Design review of a minibinder against the addiction module antitoxin RelB

The surface that the binder covers on the addiction module antitoxin RelB, from Candidatus Peregrinibacteria, is mostly helical, with a short stretch of loop from the start of the chain. It mixes hydrophobic side chains with basic and acidic ones.

Target sequence: MAFRSSAKRDLARIARPLRRTILAACRDVFDDWAIGKPLRGPLSGYRMHRAGVYRILYAVRESASIEIVAIGHRKDIYERVTK

Starting design, a minibinder of 94 residues: SKEEEALKNEYKILKKLLRKNAKTMTREEIINYIAFLKAIKKYLKGKSSSALFKLHRAADKLAKALKKAGNKKMLKVLEKVIPIIEKELEKLMQ

Predicted structure:
């Protein structure tokens, strides 16, 4: 599992108590990448997993490697990654 | 590293606490406690991200078993170790 620099910045901006929930959700993705819902349209090829009020956007690459792309509110993720 | 040394020290303490408290613990507590100790040892030996995520899962399973049994003493001990594991997870994201 790898973290894109945008996801690293996103995690750093999230308050420490909420980071615990996000770390547990990243663990869930590592355990089973299929746990997140596949996305359509401009985010086709990505999956999204819920972490409390936050969402984790990720992709499974051809080598079955997992890349965490963004962490944030659902609306914010759509706006940032569709630009 | 600071977190690695802290985890080594907690591992030694946790082993002693199991020996002292095993007779008053449920079978589910003991099974999950031993699995947690093995997961700590495995992570310290290899330091892989896989071992770290498995260690984090093992801590969660032990916490659930301790809560179910009402073992507040051992739950407090575990809650001191969990932040160390979380800091190690955050290092993977640096």
């Amino acid at each position: 599992m790898a973290f894109r620099s945008s996801a690293k910045r996103d995690l750093a901006r999230i308050a420490r108590p909420l980071r615990r929930t996000i770390l547990a959700a990243c663990r869930d993705v590592f355990d089973d990448w299929a746990i997140g819902k596949p996305l359509r349209g401009p985010l086709s090829g990505y999956r999204m997993h819920r972490a409390g009020v936050y969402r984790i956007l990720y992709a499974v690459r051809e080598s079955a490697s997992i890349e965490i792309v963004a962490i944030g509110h659902r609306k914010d993720i759509y706006e940032r990654v569709t630009k | 590293s600071k977190e690695e040394e802290a985890l080594k020290n907690e591992y030694k303490i946790l082993k002693k606490l199991l020996r002292k408290n095993a007779k008053t613990m449920t079978r589910e507590e003991i099974i999950n406690y031993i699995a947690f100790l093995k997961a700590i040892k495995k992570y310290l030996k290899g330091k892989s991200s896989s071992a770290l995520f498995k260690l984090h899962r093992a801590a969660d399973k032990l916490a659930k078993a301790l809560k179910k049994a009402g073992n507040k003493k051992m739950l407090k001990v575990l809650e001191k170790v969990i932040p160390i594991i979380e800091k190690e997870l955050e290092k993977l994201m640096q």

All structures and outcomes here come from computational prediction, and none has been confirmed by experiment. Each variant is made from the best design so far, called the reference, and compared with it. The first reference is the starting design, which has no reliably predicted position on the target.

Together, p.Phe53Tyr and p.His56Asn in binder helix 3 are predicted to destabilize the complex. One adds a hydroxyl to an aromatic ring, and the other trades an imidazole for a smaller amide. Neither design docks convincingly, so contacts cannot explain the result.

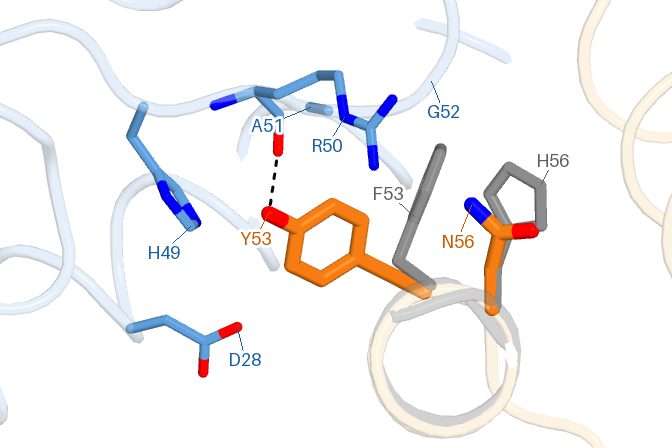
Substitutions p.Phe53Tyr and p.His56Asn, with the old binder laid onto the new pose, old side chains in gray, new ones in orange and target Asp28, His49 and Arg50 in blue. The close-ups each come from a single predicted structure, whose polar contacts are dashed; the text goes by what most predictions agree on, which may be fewer bonds.

The variant with p.Ser50Leu in helix 3 and p.Met93Gln in helix 4 is also predicted to destabilize the complex. The first site becomes more hydrophobic and the second more polar, while the binder's placement stays uncertain.

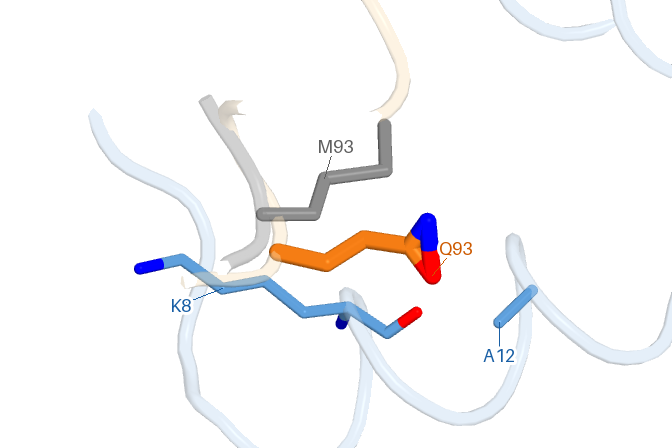
Substitution p.Met93Gln near target Lys8 and Ala12, with the old binder laid onto the new pose.

On its own, p.Arg57Asn in helix 3 is predicted to be destabilizing. It replaces a long cationic side chain with a short neutral one, but there is no dependable pose from which to read a cause.

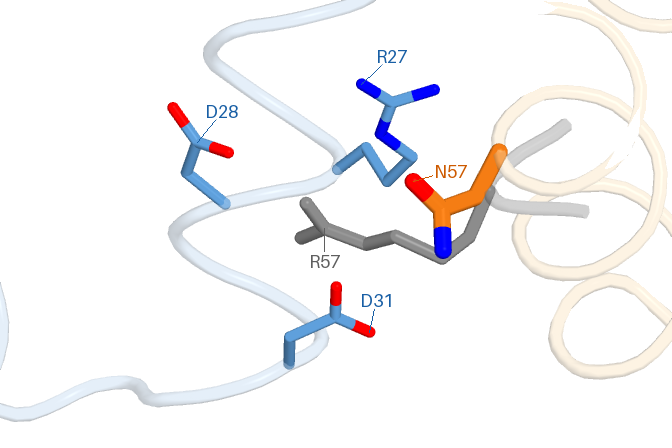
Substitution p.Arg57Asn with target Arg27, Asp28 and Asp31.

Combining p.Phe53Leu in helix 3 with p.Glu90Gln in helix 4 lowers the predicted stability of the complex. An aromatic ring and a negative charge are removed, and the binding mode remains unresolved.

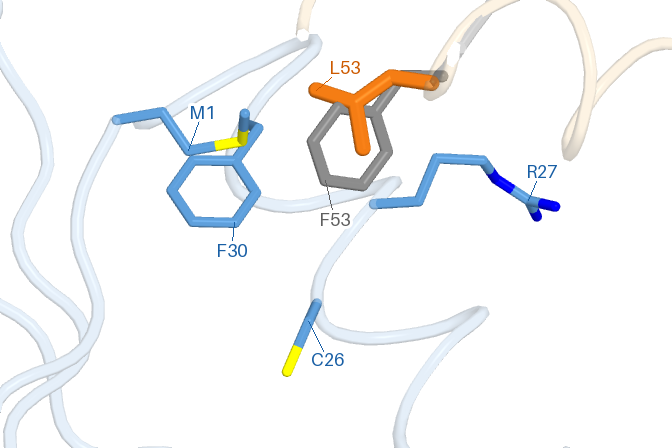
Substitution p.Phe53Leu with target Met1, Cys26, Arg27 and Phe30.

The helix 3 pair p.Arg57Trp and p.Asp60Arg is predicted to destabilize the complex. It puts a bulky ring and a charge reversal about one turn apart, again without a trustworthy interface to interpret.

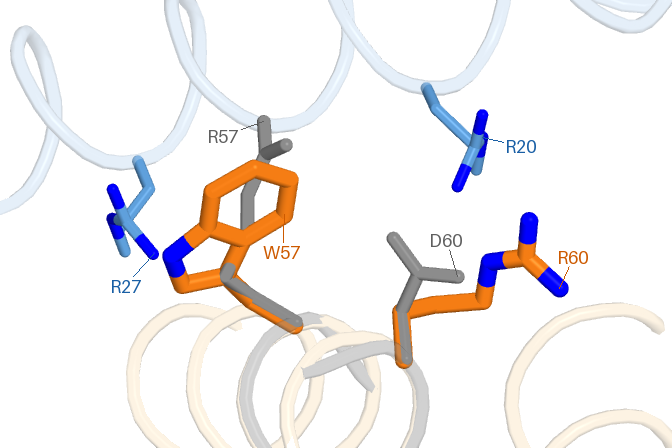
Substitutions p.Arg57Trp and p.Asp60Arg near target Arg20 and Arg27, with the old binder laid onto the new pose.

In helix 4, p.Glu86Gln with p.Leu89Asn gives a complex predicted to be less stable. Neutral amides replace an acid and a hydrophobic side chain, and the binder still has no settled position.

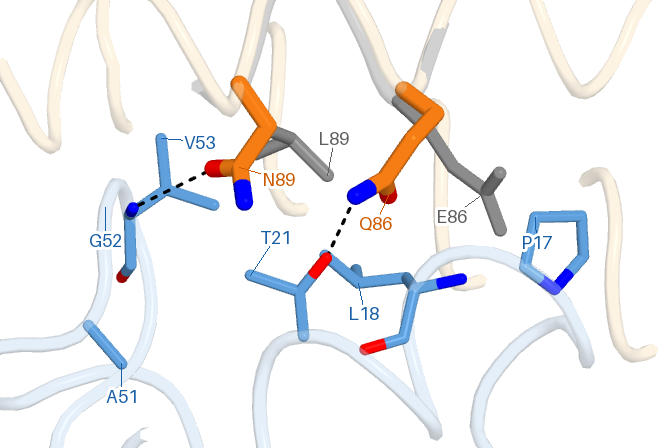
Substitutions p.Glu86Gln and p.Leu89Asn near target Pro17, Leu18, Thr21 and Val53, with the old binder laid onto the new pose.

The variant carrying p.Leu7Ile in helix 1 and p.Asp60Lys in helix 3 is predicted to destabilize the complex. The docking is too uncertain to implicate either the altered branching or the reversed charge. The starting design remains the reference.

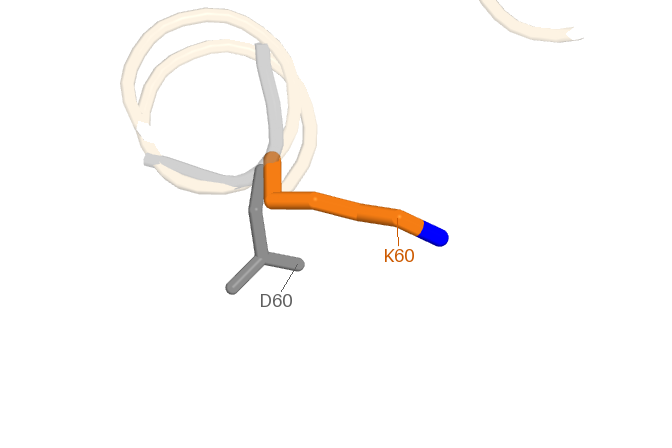
Substitution p.Asp60Lys, with the old binder laid onto the new pose and no target residue close enough to draw.

The single substitution p.Met93Tyr, near the end of helix 4, is predicted to stabilize the complex. The binder now takes a well-defined position, with Tyr93 lying against target Phe3, Leu23, Cys26 and Phe30 and hydrogen bonding to the backbone of target Leu23 and Arg27. Tyrosine offers a rigid ring for a hydrophobic patch and a hydroxyl that methionine lacks, and this combination probably anchors the binder. The variant becomes the reference.

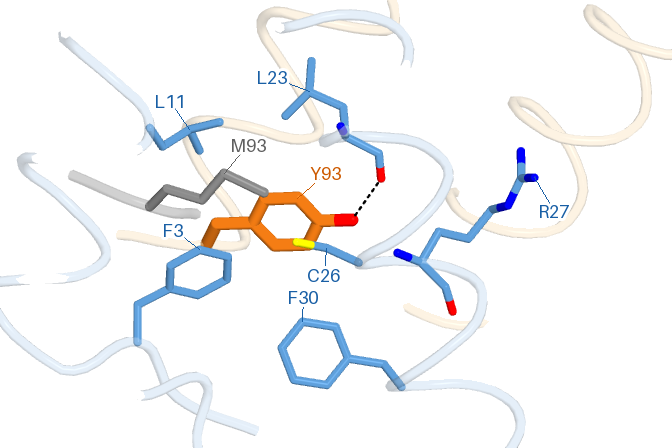
Substitution p.Met93Tyr with target Phe3, Leu11, Leu23, Cys26, Arg27 and Phe30.

Introducing p.His56Asp in helix 3 and p.Glu79Tyr in helix 4 is predicted to destabilize the complex strongly. In the reference, binder His56 touches target Ala24 and Arg27 and hydrogen bonds to the latter, while binder Glu79 forms a salt bridge with target Arg20. The variant can no longer be placed reliably. Disturbing either site could be responsible, and this pair does not separate them.

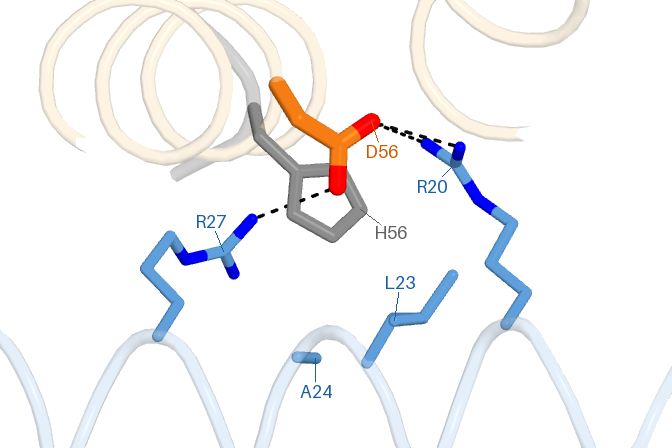
Substitution p.His56Asp with target Arg20, Leu23, Ala24 and Arg27.

Alone, p.Glu79Trp is predicted to destabilize the complex by a wide margin. The acid that pairs with target Arg20 is gone, and so is the defined pose. This particular reference may depend on that charge pair, or the large indole may be hard to accommodate.

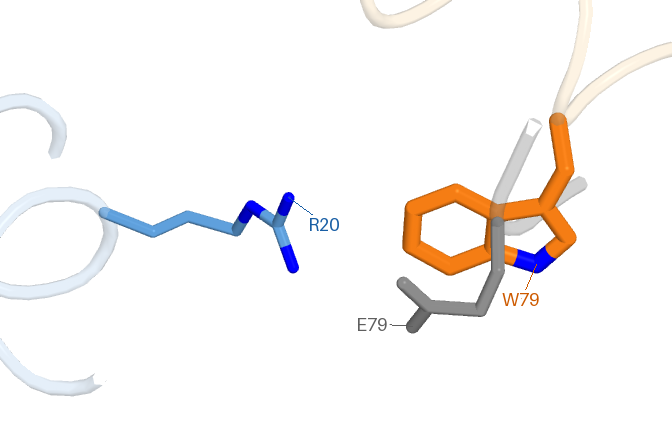
Substitution p.Glu79Trp with target Arg20.

The pair p.Phe53Trp and p.Glu90Leu is predicted to stabilize the complex. Binder Phe53 contacts target Met1, Arg27 and Phe30, and the larger Trp53 keeps these while reaching Leu23 and Cys26. Binder Glu90 has a salt bridge with target Arg19 and touches Leu23; Leu90 gives up the charge pair, stays against both residues and adds target Leu11. Fuller coverage of the hydrophobic patch is a plausible reason, though neither substitution can be credited alone.

Nearby, binder Asp60 comes into contact with target Arg27, and binder Leu92 leaves target Met1. Binder Tyr93 loses its packing and hydrogen bond with target Leu23 and gains a hydrogen bond to the backbone of Met1. Both substitutions join Tyr93 in the reference.

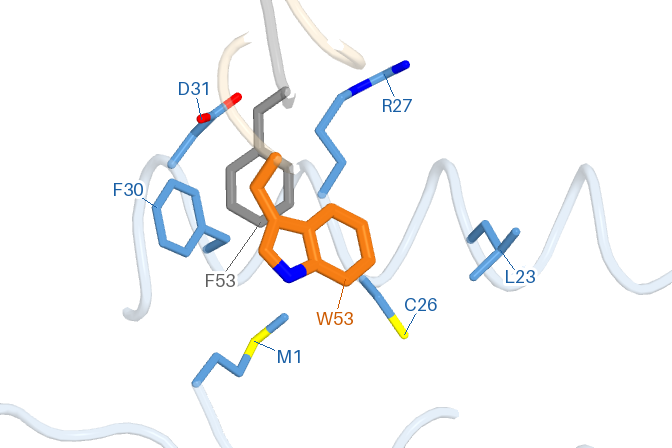
Substitution p.Phe53Trp with target Met1, Leu23, Cys26, Arg27, Phe30 and Asp31.

The substitution p.Arg57Lys is predicted to destabilize the complex greatly. Binder Arg57 forms salt bridges with target Asp28 and Asp31 and lies against target Arg27 despite their like charge. Lys57 touches Arg27 and keeps the bridge to Asp31, but loses Asp28. Positive charge alone appears insufficient, probably because the broad guanidinium group can span neighbouring acids more readily than lysine's amine.

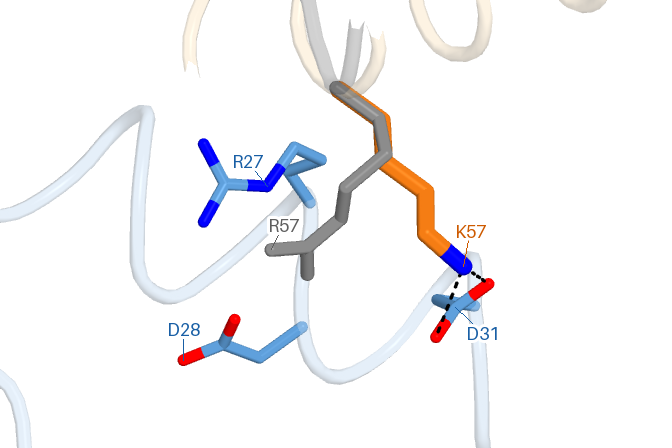
Substitution p.Arg57Lys with target Arg27, Asp28 and Asp31.

With p.Glu79Tyr and p.Leu92Lys, both in helix 4, the complex is predicted to be destabilized. In this reference, binder Glu79 no longer holds a persistent contact with the target, and neither does Leu92. Their replacements make none either, so the contacts leave the loss unexplained.

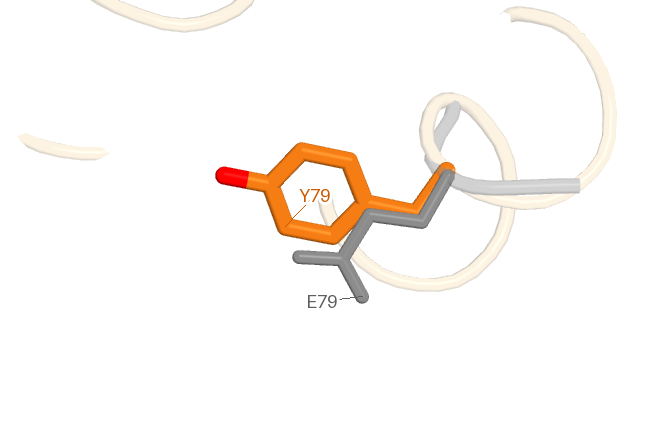
Substitution p.Glu79Tyr, with no target residue close enough to draw.

Applied to the present reference, p.His56Asp and p.Glu79Tyr are again predicted to destabilize the complex strongly. The defined pose disappears. Since binder Glu79 has no lasting contact to lose here, suspicion falls on His56, which rests against target Ala24 and Arg27 and hydrogen bonds to Arg27. A short aspartate may fail to reproduce that fit even with a complementary charge, although no variant tests it alone.

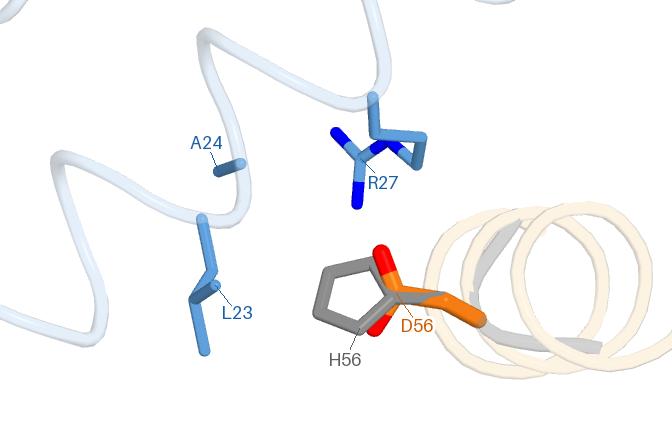
Substitution p.His56Asp near target Leu23, Ala24 and Arg27, with the variant laid onto the earlier design's pose.

The helix 4 substitutions p.Glu86Ala and p.Leu89Gln bring a large predicted destabilization. In the reference, binder Glu86 lies along target Arg20 and Leu23 and forms a salt bridge with Arg20, while binder Leu89 also meets Leu23. The variant has no dependable placement. Removing the charge pair while reducing nonpolar cover over Leu23 is a likely cause, with the share of each unknown.

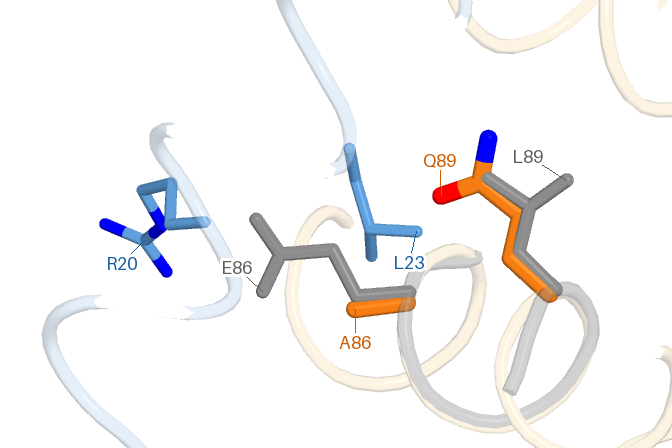
Substitutions p.Glu86Ala and p.Leu89Gln near target Arg20 and Leu23, with the variant laid onto the earlier design's pose.

Pairing p.Glu79Tyr with p.Pro83Asp in helix 4 is predicted to stabilize the complex. Where binder Glu79 has no persistent partner and Pro83 only grazes target Arg20, Tyr79 now rests against that arginine and Asp83 forms a salt bridge with it. Replacing proline may also make the helix more regular. The other variants containing Tyr79 all fare worse, which suggests that Asp83 supplies the gain or makes the tyrosine useful, but neither is tested separately. Both are carried forward.

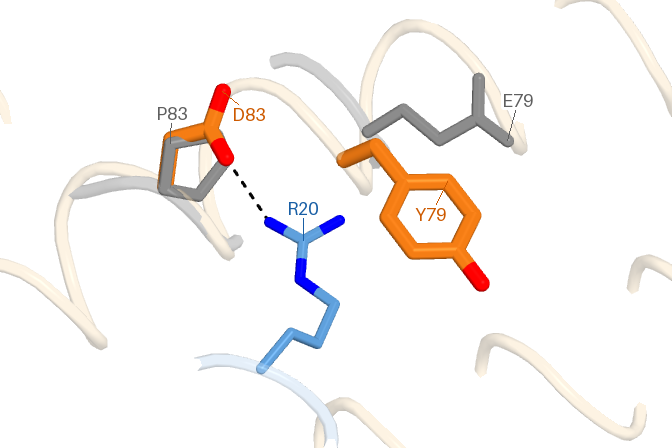
Substitutions p.Pro83Asp and p.Glu79Tyr with target Arg20.

This variant is the best design overall. It carries p.Phe53Trp, p.Glu79Tyr, p.Pro83Asp, p.Glu90Leu and p.Met93Tyr, has a confidently modelled interface, and is predicted to form a far more stable complex than the starting design.

Final sequence: SKEEEALKNEYKILKKLLRKNAKTMTREEIINYIAFLKAIKKYLKGKSSSALWKLHRAADKLAKALKKAGNKKMLKVLYKVIDIIEKELLKLYQ

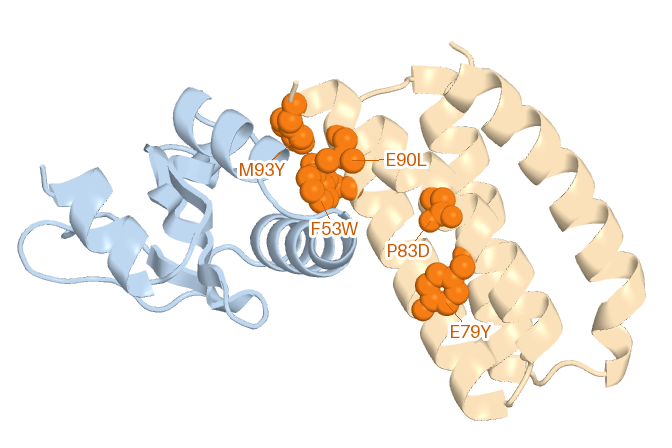
The whole final complex, with the target in pale blue, the binder in pale orange and the side chains that differ from the start as orange spheres.

The predictions favor a binder that covers the target's hydrophobic patch with large side chains from helices 3 and 4. In the final design, binder Trp53 spans target Met1, Leu23, Cys26, Arg27 and Phe30, binder Leu90 covers Leu11 and Leu23, and binder Ser50 touches Phe30. Binder Tyr93, the only substitution that helps in isolation, ends up against target Phe3 with a hydrogen bond to the backbone of Met1.

Around that patch, the predictions favor closely matched polar partners. Binder Arg57 bridges target Asp28 and Asp31, while binder His56 and Asp60 hold target Arg27 through a hydrogen bond and a salt bridge. Target Arg20 is met by the binder's acidic Asp83 and Glu86, with Tyr79 alongside. The clearest choices to avoid, in the backgrounds tested, are lysine or asparagine at binder position 57 and tryptophan at 79. On evidence from paired substitutions only, the predictions also disfavor replacing His56 with aspartate or asparagine, reversing the charge of Asp60, and giving up Glu86 and Leu89 together.